An aspartate, set in a loop just before a short strand, marked the antibody site on the head-tail adaptor protein from Alcaligenaceae. Around it lay isoleucines, valines and threonines, with a second aspartate on another loop. All structures described here came from computation, and every gain, loss or unchanged result is an estimate, not a measurement.

The target, possibly one domain of the protein: MSLRTPQTIIPRLPGQYIGGRWQDGADGDPITIQASVQPASSGDYDQMKAEQPGRRVERMVRIYTDVRLTAAGEDNTNGDSLVWEGERYLVVAVSPWRSTALKHYRYLAVRTALP

The starting antibody Fv: VH: QVQLPESGPRLVKPSETLSLTCSVSGESGHVLYISITWIRQHPGKGLEWIGNIRGSGSTDYSPSLKTRLTISIDTSKNQFYLRLNSATAADTAVYYCARIFRTRNTDGNIYAYLDVWGQGTTVTVSS VL: DIVMTQSPLSLPVTPGEPASISCRSSQSLLNSNGLNLLDWYLQKPGQSPQLLIYLASKRASGVPDRFSGSGSGTYFTLKISRVEAEDVGVYYCMQNYQLPHTFGQGTKVEIK

This is the structural model for those sequences.
Amino acid sequence: MSLRTPQTIIPRLPGQYIGGRWQDGADGDPITIQASVQPASSGDYDQMKAEQPGRRVERMVRIYTDVRLTAAGEDNTNGDSLVWEGERYLVVAVSPWRSTALKHYRYLAVRTALP
Amino acid sequence: QVQLPESGPRLVKPSETLSLTCSVSGESGHVLYISITWIRQHPGKGLEWIGNIRGSGSTDYSPSLKTRLTISIDTSKNQFYLRLNSATAADTAVYYCARIFRTRNTDGNIYAYLDVWGQGTTVTVSS
Amino acid sequence: DIVMTQSPLSLPVTPGEPASISCRSSQSLLNSNGLNLLDWYLQKPGQSPQLLIYLASKRASGVPDRFSGSGSGTYFTLKISRVEAEDVGVYYCMQNYQLPHTFGQGTKVEIK
Repeated sequence: MSLRTPQTIIPRLPGQYIGGRWQDGADGDPITIQASVQPASSGDYDQMKAEQPGRRVERMVRIYTDVRLTAAGEDNTNGDSLVWEGERYLVVAVSPWRSTALKHYRYLAVRTALP
Repeated sequence: QVQLPESGPRLVKPSETLSLTCSVSGESGHVLYISITWIRQHPGKGLEWIGNIRGSGSTDYSPSLKTRLTISIDTSKNQFYLRLNSATAADTAVYYCARIFRTRNTDGNIYAYLDVWGQGTTVTVSS
Repeated sequence: DIVMTQSPLSLPVTPGEPASISCRSSQSLLNSNGLNLLDWYLQKPGQSPQLLIYLASKRASGVPDRFSGSGSGTYFTLKISRVEAEDVGVYYCMQNYQLPHTFGQGTKVEIK
């Protein structure tokens, strides 16, 4: 199991309707969590192609943490982002995790363009 | 780890501007992802919160100082600044820069605290 | 503004004995998520403040387990189970519940 280290997360604030139009949430203040970040495996890429076939994925990472993160929808809204090795990765999936008594999460995050 | 040395003039004349710098260095010390707070300690007295700033440039100011106070960031120099206009003797204090460490617990709740403080810089406002 | 009141303001101690400091806030510091937004800092002689306790009861990294915090709402306590000479200094509580953030007056702990 990879060592968990401090990782920077940019939370996405909830969206809201303003004047009858949906407005996506803004980035929240950066936070630090303990997480393990690894390049995604070929199996992770296969899973992403199967579960979200319309998403273009150039680079993806796998995240392990006991902290709850929010995965974006297929339109890339409402997801938390990881800042890792100078790049921004949008959380797009929660992989099933075996433990039912402990809050352990496995996420997939895809590289996005920096704002 | 992160270090936050403060610097600036030790003597400021009344009515002039008090200007201080918080230089951010060390591992994980990129100002875009750091928030800091300015706190001062008057001679022989306790601590007073002045204001904070995020890497985005967004600020919060103490209401008692807000009309005279500007806190800013320079990402190219990796520094935060404090400017307090129209200084008076009441502004004589030791000034601290402290990092606001934000995190999220296992229940998803965000909380914060001041985990790293600079060494402090003494400013005297006197004729 | 939330007023933070510490007691005692001066606390002479004998090494090896316990010490206790209280902090009272003029309104509840318990937020809607069940967190008590009260932190404790120690300023040793000639040094800047350092974090001891956050969220009323959580020890900061590197803080010995002889330090413990407790309390909820408007009344909080910092305890030192066995005071050591290096524990001298001024202890401050700070509310992190609302702006402006405010500190207690400080409790000076010194060896008698």

Residues are numbered sequentially along each chain, and the antibody's are marked VH or VL. In the starting model, VH R54 and R102 formed salt bridges with target D29, and VH R104 formed one with target D80. CDR-H3 met the target strand at I31 and T32, while VH Y33 rested on target T8 and V83. Each design was built on and compared with the reference, the best design up to that point, initially the starting Fv.

## Design 1

The replacement was VH R104N, in CDR-H3. Besides pairing with target D80, the arginine had lain against I31 and V67 and hydrogen-bonded to the backbone of R68. Predicted affinity was far lower, and the antibody could not be placed reliably. Asparagine is short and neutral, so it probably could neither span the hydrophobic pair nor complement D80.

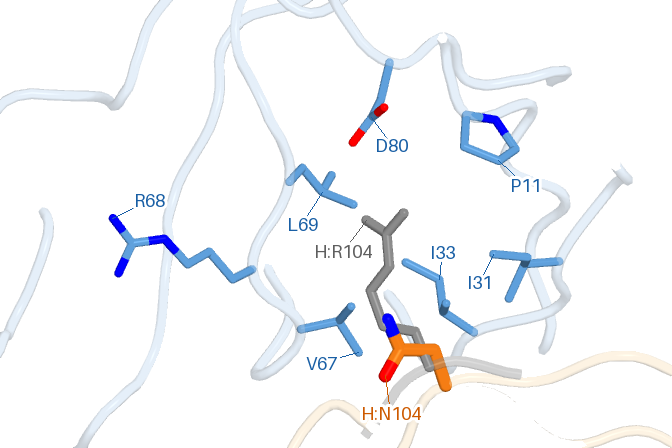
VH R104N near target I31, V67, R68 and D80, with the old side chain gray, the new one orange and target residues blue. The close-ups each come from a single predicted structure, whose polar contacts are dashed; the text follows the consensus of the predictions, so the two can differ.

## Design 2

VH R102N replaced another CDR-H3 arginine, which had touched target D29 and I31, formed a salt bridge with D29 and shared a main-chain hydrogen bond with T32. This design ranked far worse and gave no trustworthy model of the complex. Asparagine could in principle keep the main-chain bond, which suggests that the side chain's charge and reach were what mattered.

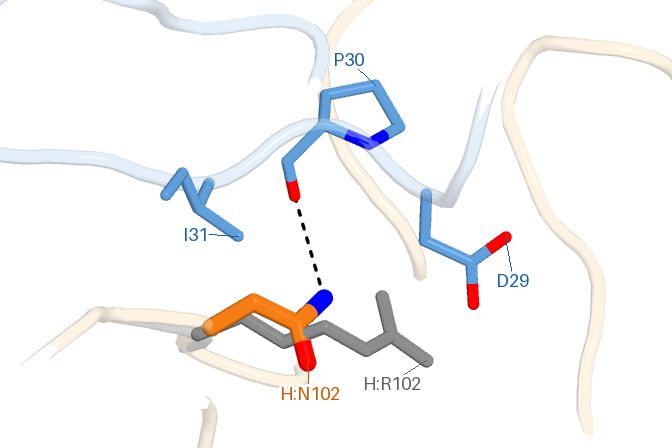
VH R102N beside target D29, P30 and I31.

## Design 3

VH R104F put an aromatic ring where arginine had crossed target I31 and V67 to meet D80 and the R68 backbone. The modelled interaction became much weaker, with the binding orientation unresolved. Phenylalanine offers ample hydrophobic surface, but it is rigid and uncharged. Together with the asparagine result, this pointed to a need for a flexible chain with a positive tip.

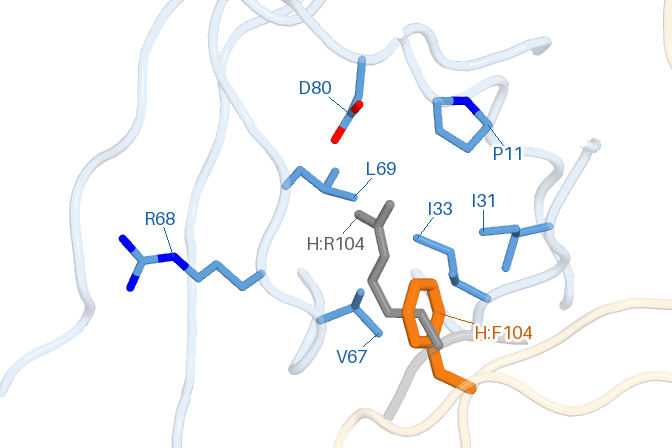
VH R104F with target I31, V67, R68 and D80.

## Design 4

VH D107Y changed a CDR-H3 aspartate that had only grazed target R68. Predicted affinity was essentially unchanged, and the starting Fv remained the reference. The tyrosine found no lasting contact, so the position appeared peripheral, with little depending on its negative charge.

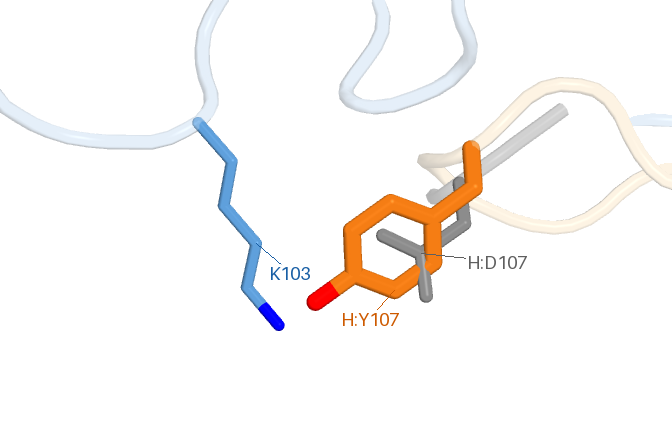
VH D107Y and target K103.

## Design 5

This design combined VH R54Y+T103I+R104N. R54, in CDR-H2, had paired with target D29, T103 had hydrogen-bonded to the target T32 backbone, and R104 had reached over target I31 and V67 to D80. The combination was expected to reduce affinity sharply, and no dependable complex emerged. Since R104N had done as much alone, little could be learned about the other two replacements.

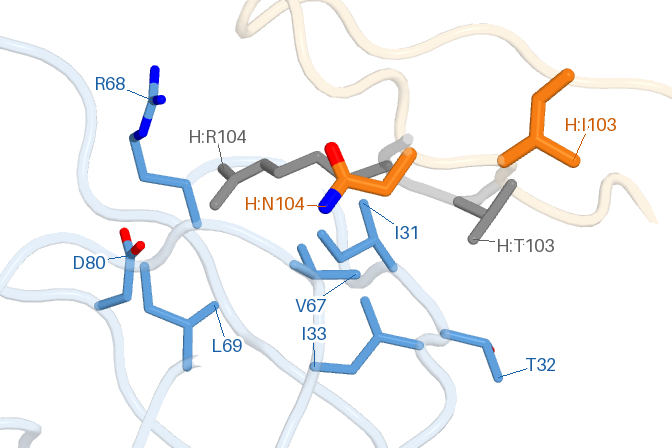
VH R104N and T103I near target I31, T32, V67 and D80, with the variant laid onto the earlier design's pose.

## Design 6

VH R54W+R102N+R104T replaced both arginines that paired with target D29 and the one that paired with D80. The design ranked far worse, and its placement on the target was uncertain. Losing the positive partners of both aspartates was a plausible cause, although R102N alone had already caused a large drop.

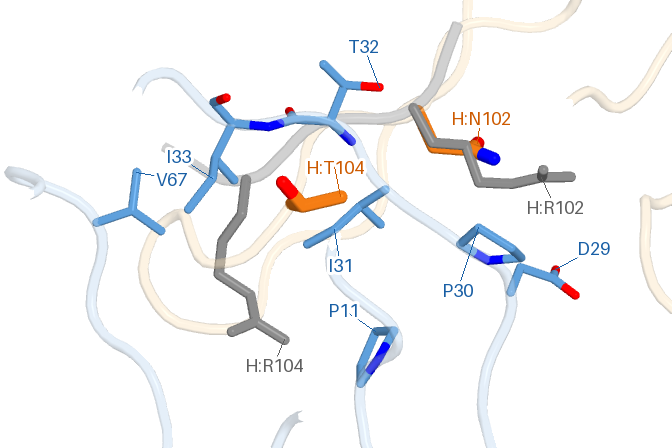
VH R104T and R102N near target D29, I31, T32 and V67, with the variant laid onto the earlier design's pose.

## Design 7

VH G29N added a side chain in CDR-H1, where glycine had made no consistent contact with the target. The modelled interaction grew stronger, and this design became the reference. The asparagine hydrogen-bonded to target T8. An amide suits a threonine partner, and that bond may explain the gain, though replacing glycine could also have steadied the loop.

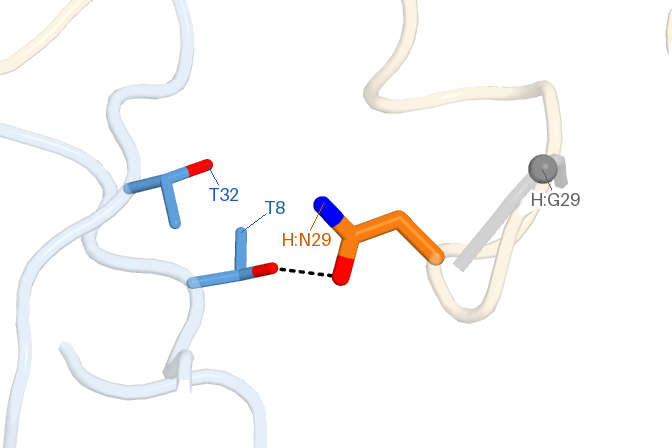
VH G29N near target T8 and T32, with the old binder laid onto the new pose.

## Design 8

The replacements were VH N29A+L32V, in CDR-H1, and VL Y97F, in CDR-L3. Of the old residues, only VH N29 had engaged the target, through its bond to T8. Predicted affinity was higher, and all three were carried forward in the new reference.

VH A29 merely brushed target T8, while VH V32 and VL F97 had no stable contact. The hydrogen bond was therefore dispensable in this combination. The contacts did not explain the gain, and no single replacement could be credited.

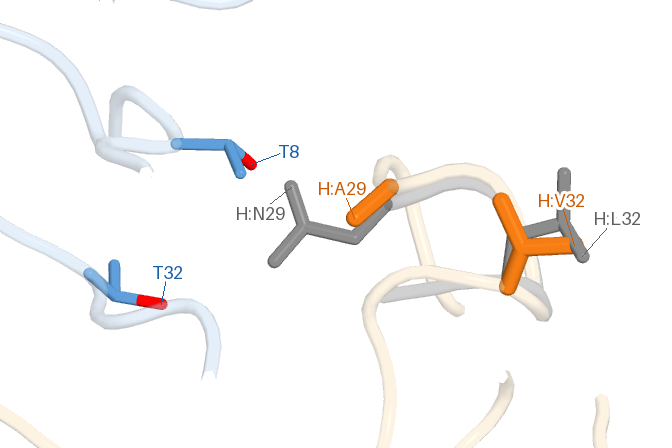
VH N29A and L32V with target T8 and T32.

## Design 9

In VH A29Y+R102D+T103W, the alanine had been in slight contact with target T8, R102 had engaged target D29, I31 and T32, and T103 had bonded to the T32 backbone. The modelled interaction was far weaker.

The antibody adopted a different pose, with VH Y29 lying against target R68 and hydrogen-bonding to it. Neither VH D102 nor W103 kept hold of the target. An aspartate facing target D29 would be repelled, and tryptophan may have crowded the strand, but their effects were not separated.

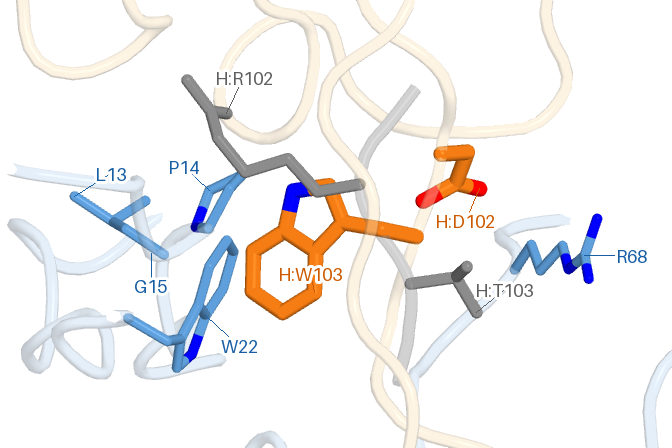
VH R102D and T103W with target L13, P14, W22 and R68, the old binder laid onto the new pose.

## Design 10

VH Y33R replaced the CDR-H1 tyrosine, which in the reference covered target T8, P30 and V83. It was expected to reduce affinity greatly, and the model settled on no convincing arrangement. This largely nonpolar patch probably suited a flat ring much better than a flexible, charged side chain.

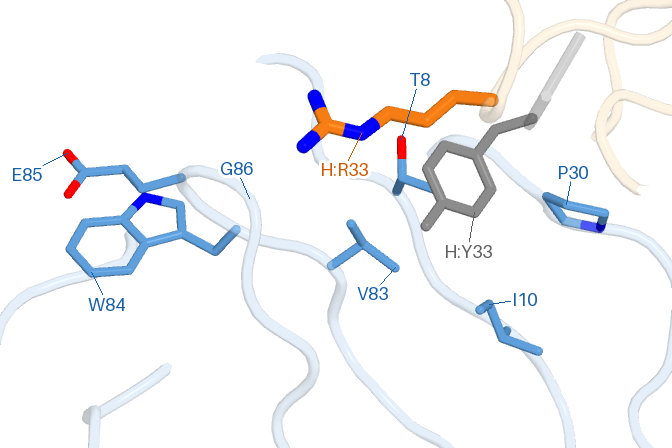
VH Y33R near target T8, I10, P30 and V83.

## Design 11

VH R54I+F101W+D107N altered an arginine paired with target D29, a CDR-H3 phenylalanine resting on target T32, and the aspartate at the fringe of target R68. The design ranked far worse.

VH I54 still touched target D29 but could not form a salt bridge, and VH N107 had no regular contact. VH W101 reached target P6 as well as T32, and VH Y33 gained target I10. However, the unchanged VH R102 lost its salt bridge to D29, and VH I110 left target P11. The added packing apparently could not make up for leaving D29 without either charged partner.

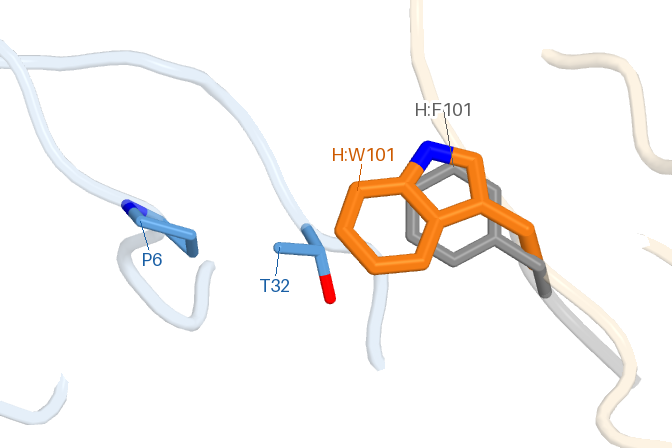
VH F101W beside target P6 and T32.

## Design 12

Next came VH Y33L+G55P+T103S. The tyrosine had covered target T8, P30 and V83, the CDR-H2 glycine had no steady partner, and the threonine had bonded to the target T32 backbone. Predicted affinity was lower.

VH S103 preserved the hydrogen bond and VH P55 met target P30, but VH L33 retained only target T8. Reduced coverage of that patch was a likely cause, although the proline could also have strained its loop.

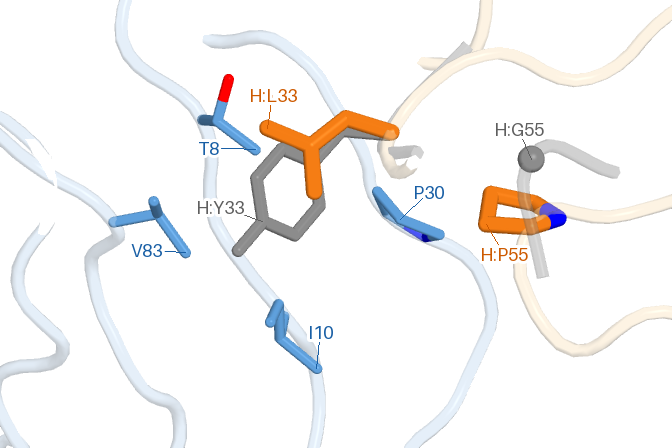
VH Y33L and G55P with target T8, I10, P30 and V83.

## Design 13

VH R104K+T106S+D107Y lay entirely within CDR-H3. R104 had contacted target I31, V67, D80 and the R68 backbone, T106 had leaned on target D66, and D107 had skimmed target R68. The modelled interaction got stronger, making this design the reference.

VH K104 kept the contacts with target I31 and V67 and the salt bridge to D80, as its long chain and positive tip would allow. It gave up the bond to target R68, but VH N105 gained a main-chain bond to that residue. VH S106 lay against target K103, and its backbone hydrogen-bonded to target Y105. VH Y107 only glanced off target R68 and K103. A better-seated loop may account for the gain, which belonged to the set; D107Y alone had been neutral in the starting Fv.

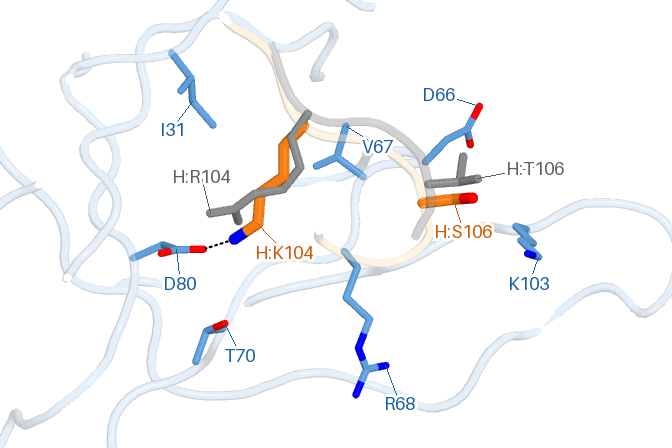
VH R104K and T106S among target I31, D66, V67, R68, D80 and K103.

## Design 14

The replacements were VH V31G+Y33P+K104R. V31, in CDR-H1, had made no sustained contact, Y33 now spanned target T8, I10, P30 and V83, and K104 contacted target I31, V67 and D80. Predicted affinity fell steeply.

VH R104 kept the lysine's contacts and restored the bond to the target R68 backbone, whereas VH G31 and P33 both stayed clear of the target. Arginine had served at VH 104 in earlier references, so loss of the tyrosine was the likeliest cause, perhaps compounded by a reshaped CDR-H1.

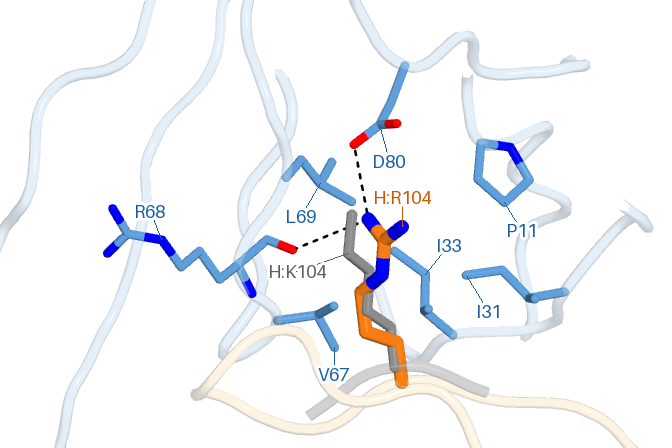
VH K104R with target I31, V67, R68 and D80.

## The resulting design and what the site favored

Design 13 was the best overall. It carried VH G29A+L32V+R104K+T106S+D107Y and VL Y97F, ranked far better than the starting Fv, and had a confidently predicted interface.

Its sequence: VH: QVQLPESGPRLVKPSETLSLTCSVSGESAHVVYISITWIRQHPGKGLEWIGNIRGSGSTDYSPSLKTRLTISIDTSKNQFYLRLNSATAADTAVYYCARIFRTKNSYGNIYAYLDVWGQGTTVTVSS VL: DIVMTQSPLSLPVTPGEPASISCRSSQSLLNSNGLNLLDWYLQKPGQSPQLLIYLASKRASGVPDRFSGSGSGTYFTLKISRVEAEDVGVYYCMQNFQLPHTFGQGTKVEIK

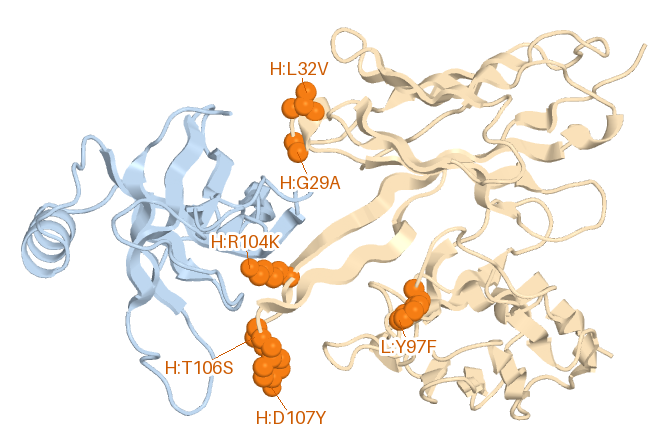
The whole final complex, with the target pale blue, the antibody pale orange and the side chains that differ from the start as orange spheres.

The predictions favored long, positive side chains facing both target aspartates: arginines at VH 54 and 102 for D29, and lysine or arginine at VH 104, crossing I31 and V67 to D80. The evidence was firmest for VH 102 and 104, as VH 54 was never changed alone. They also favored tyrosine at VH 33, spread over target T8, I10, P30 and V83.

In the best model, CDR-H3 held the target backbone at T32 and R68, with a small hydroxyl side chain at VH 103 supplying one bond. VH F101 covered target T32, VH I110 covered target P11 and I31, and VH S106 met target K103 and Y105. Gains came with changes at the margins and a replacement that preserved charge. The predictions argued against neutral or acidic residues at VH 102, neutral ones at VH 104, and giving up the aromatic ring at VH 33.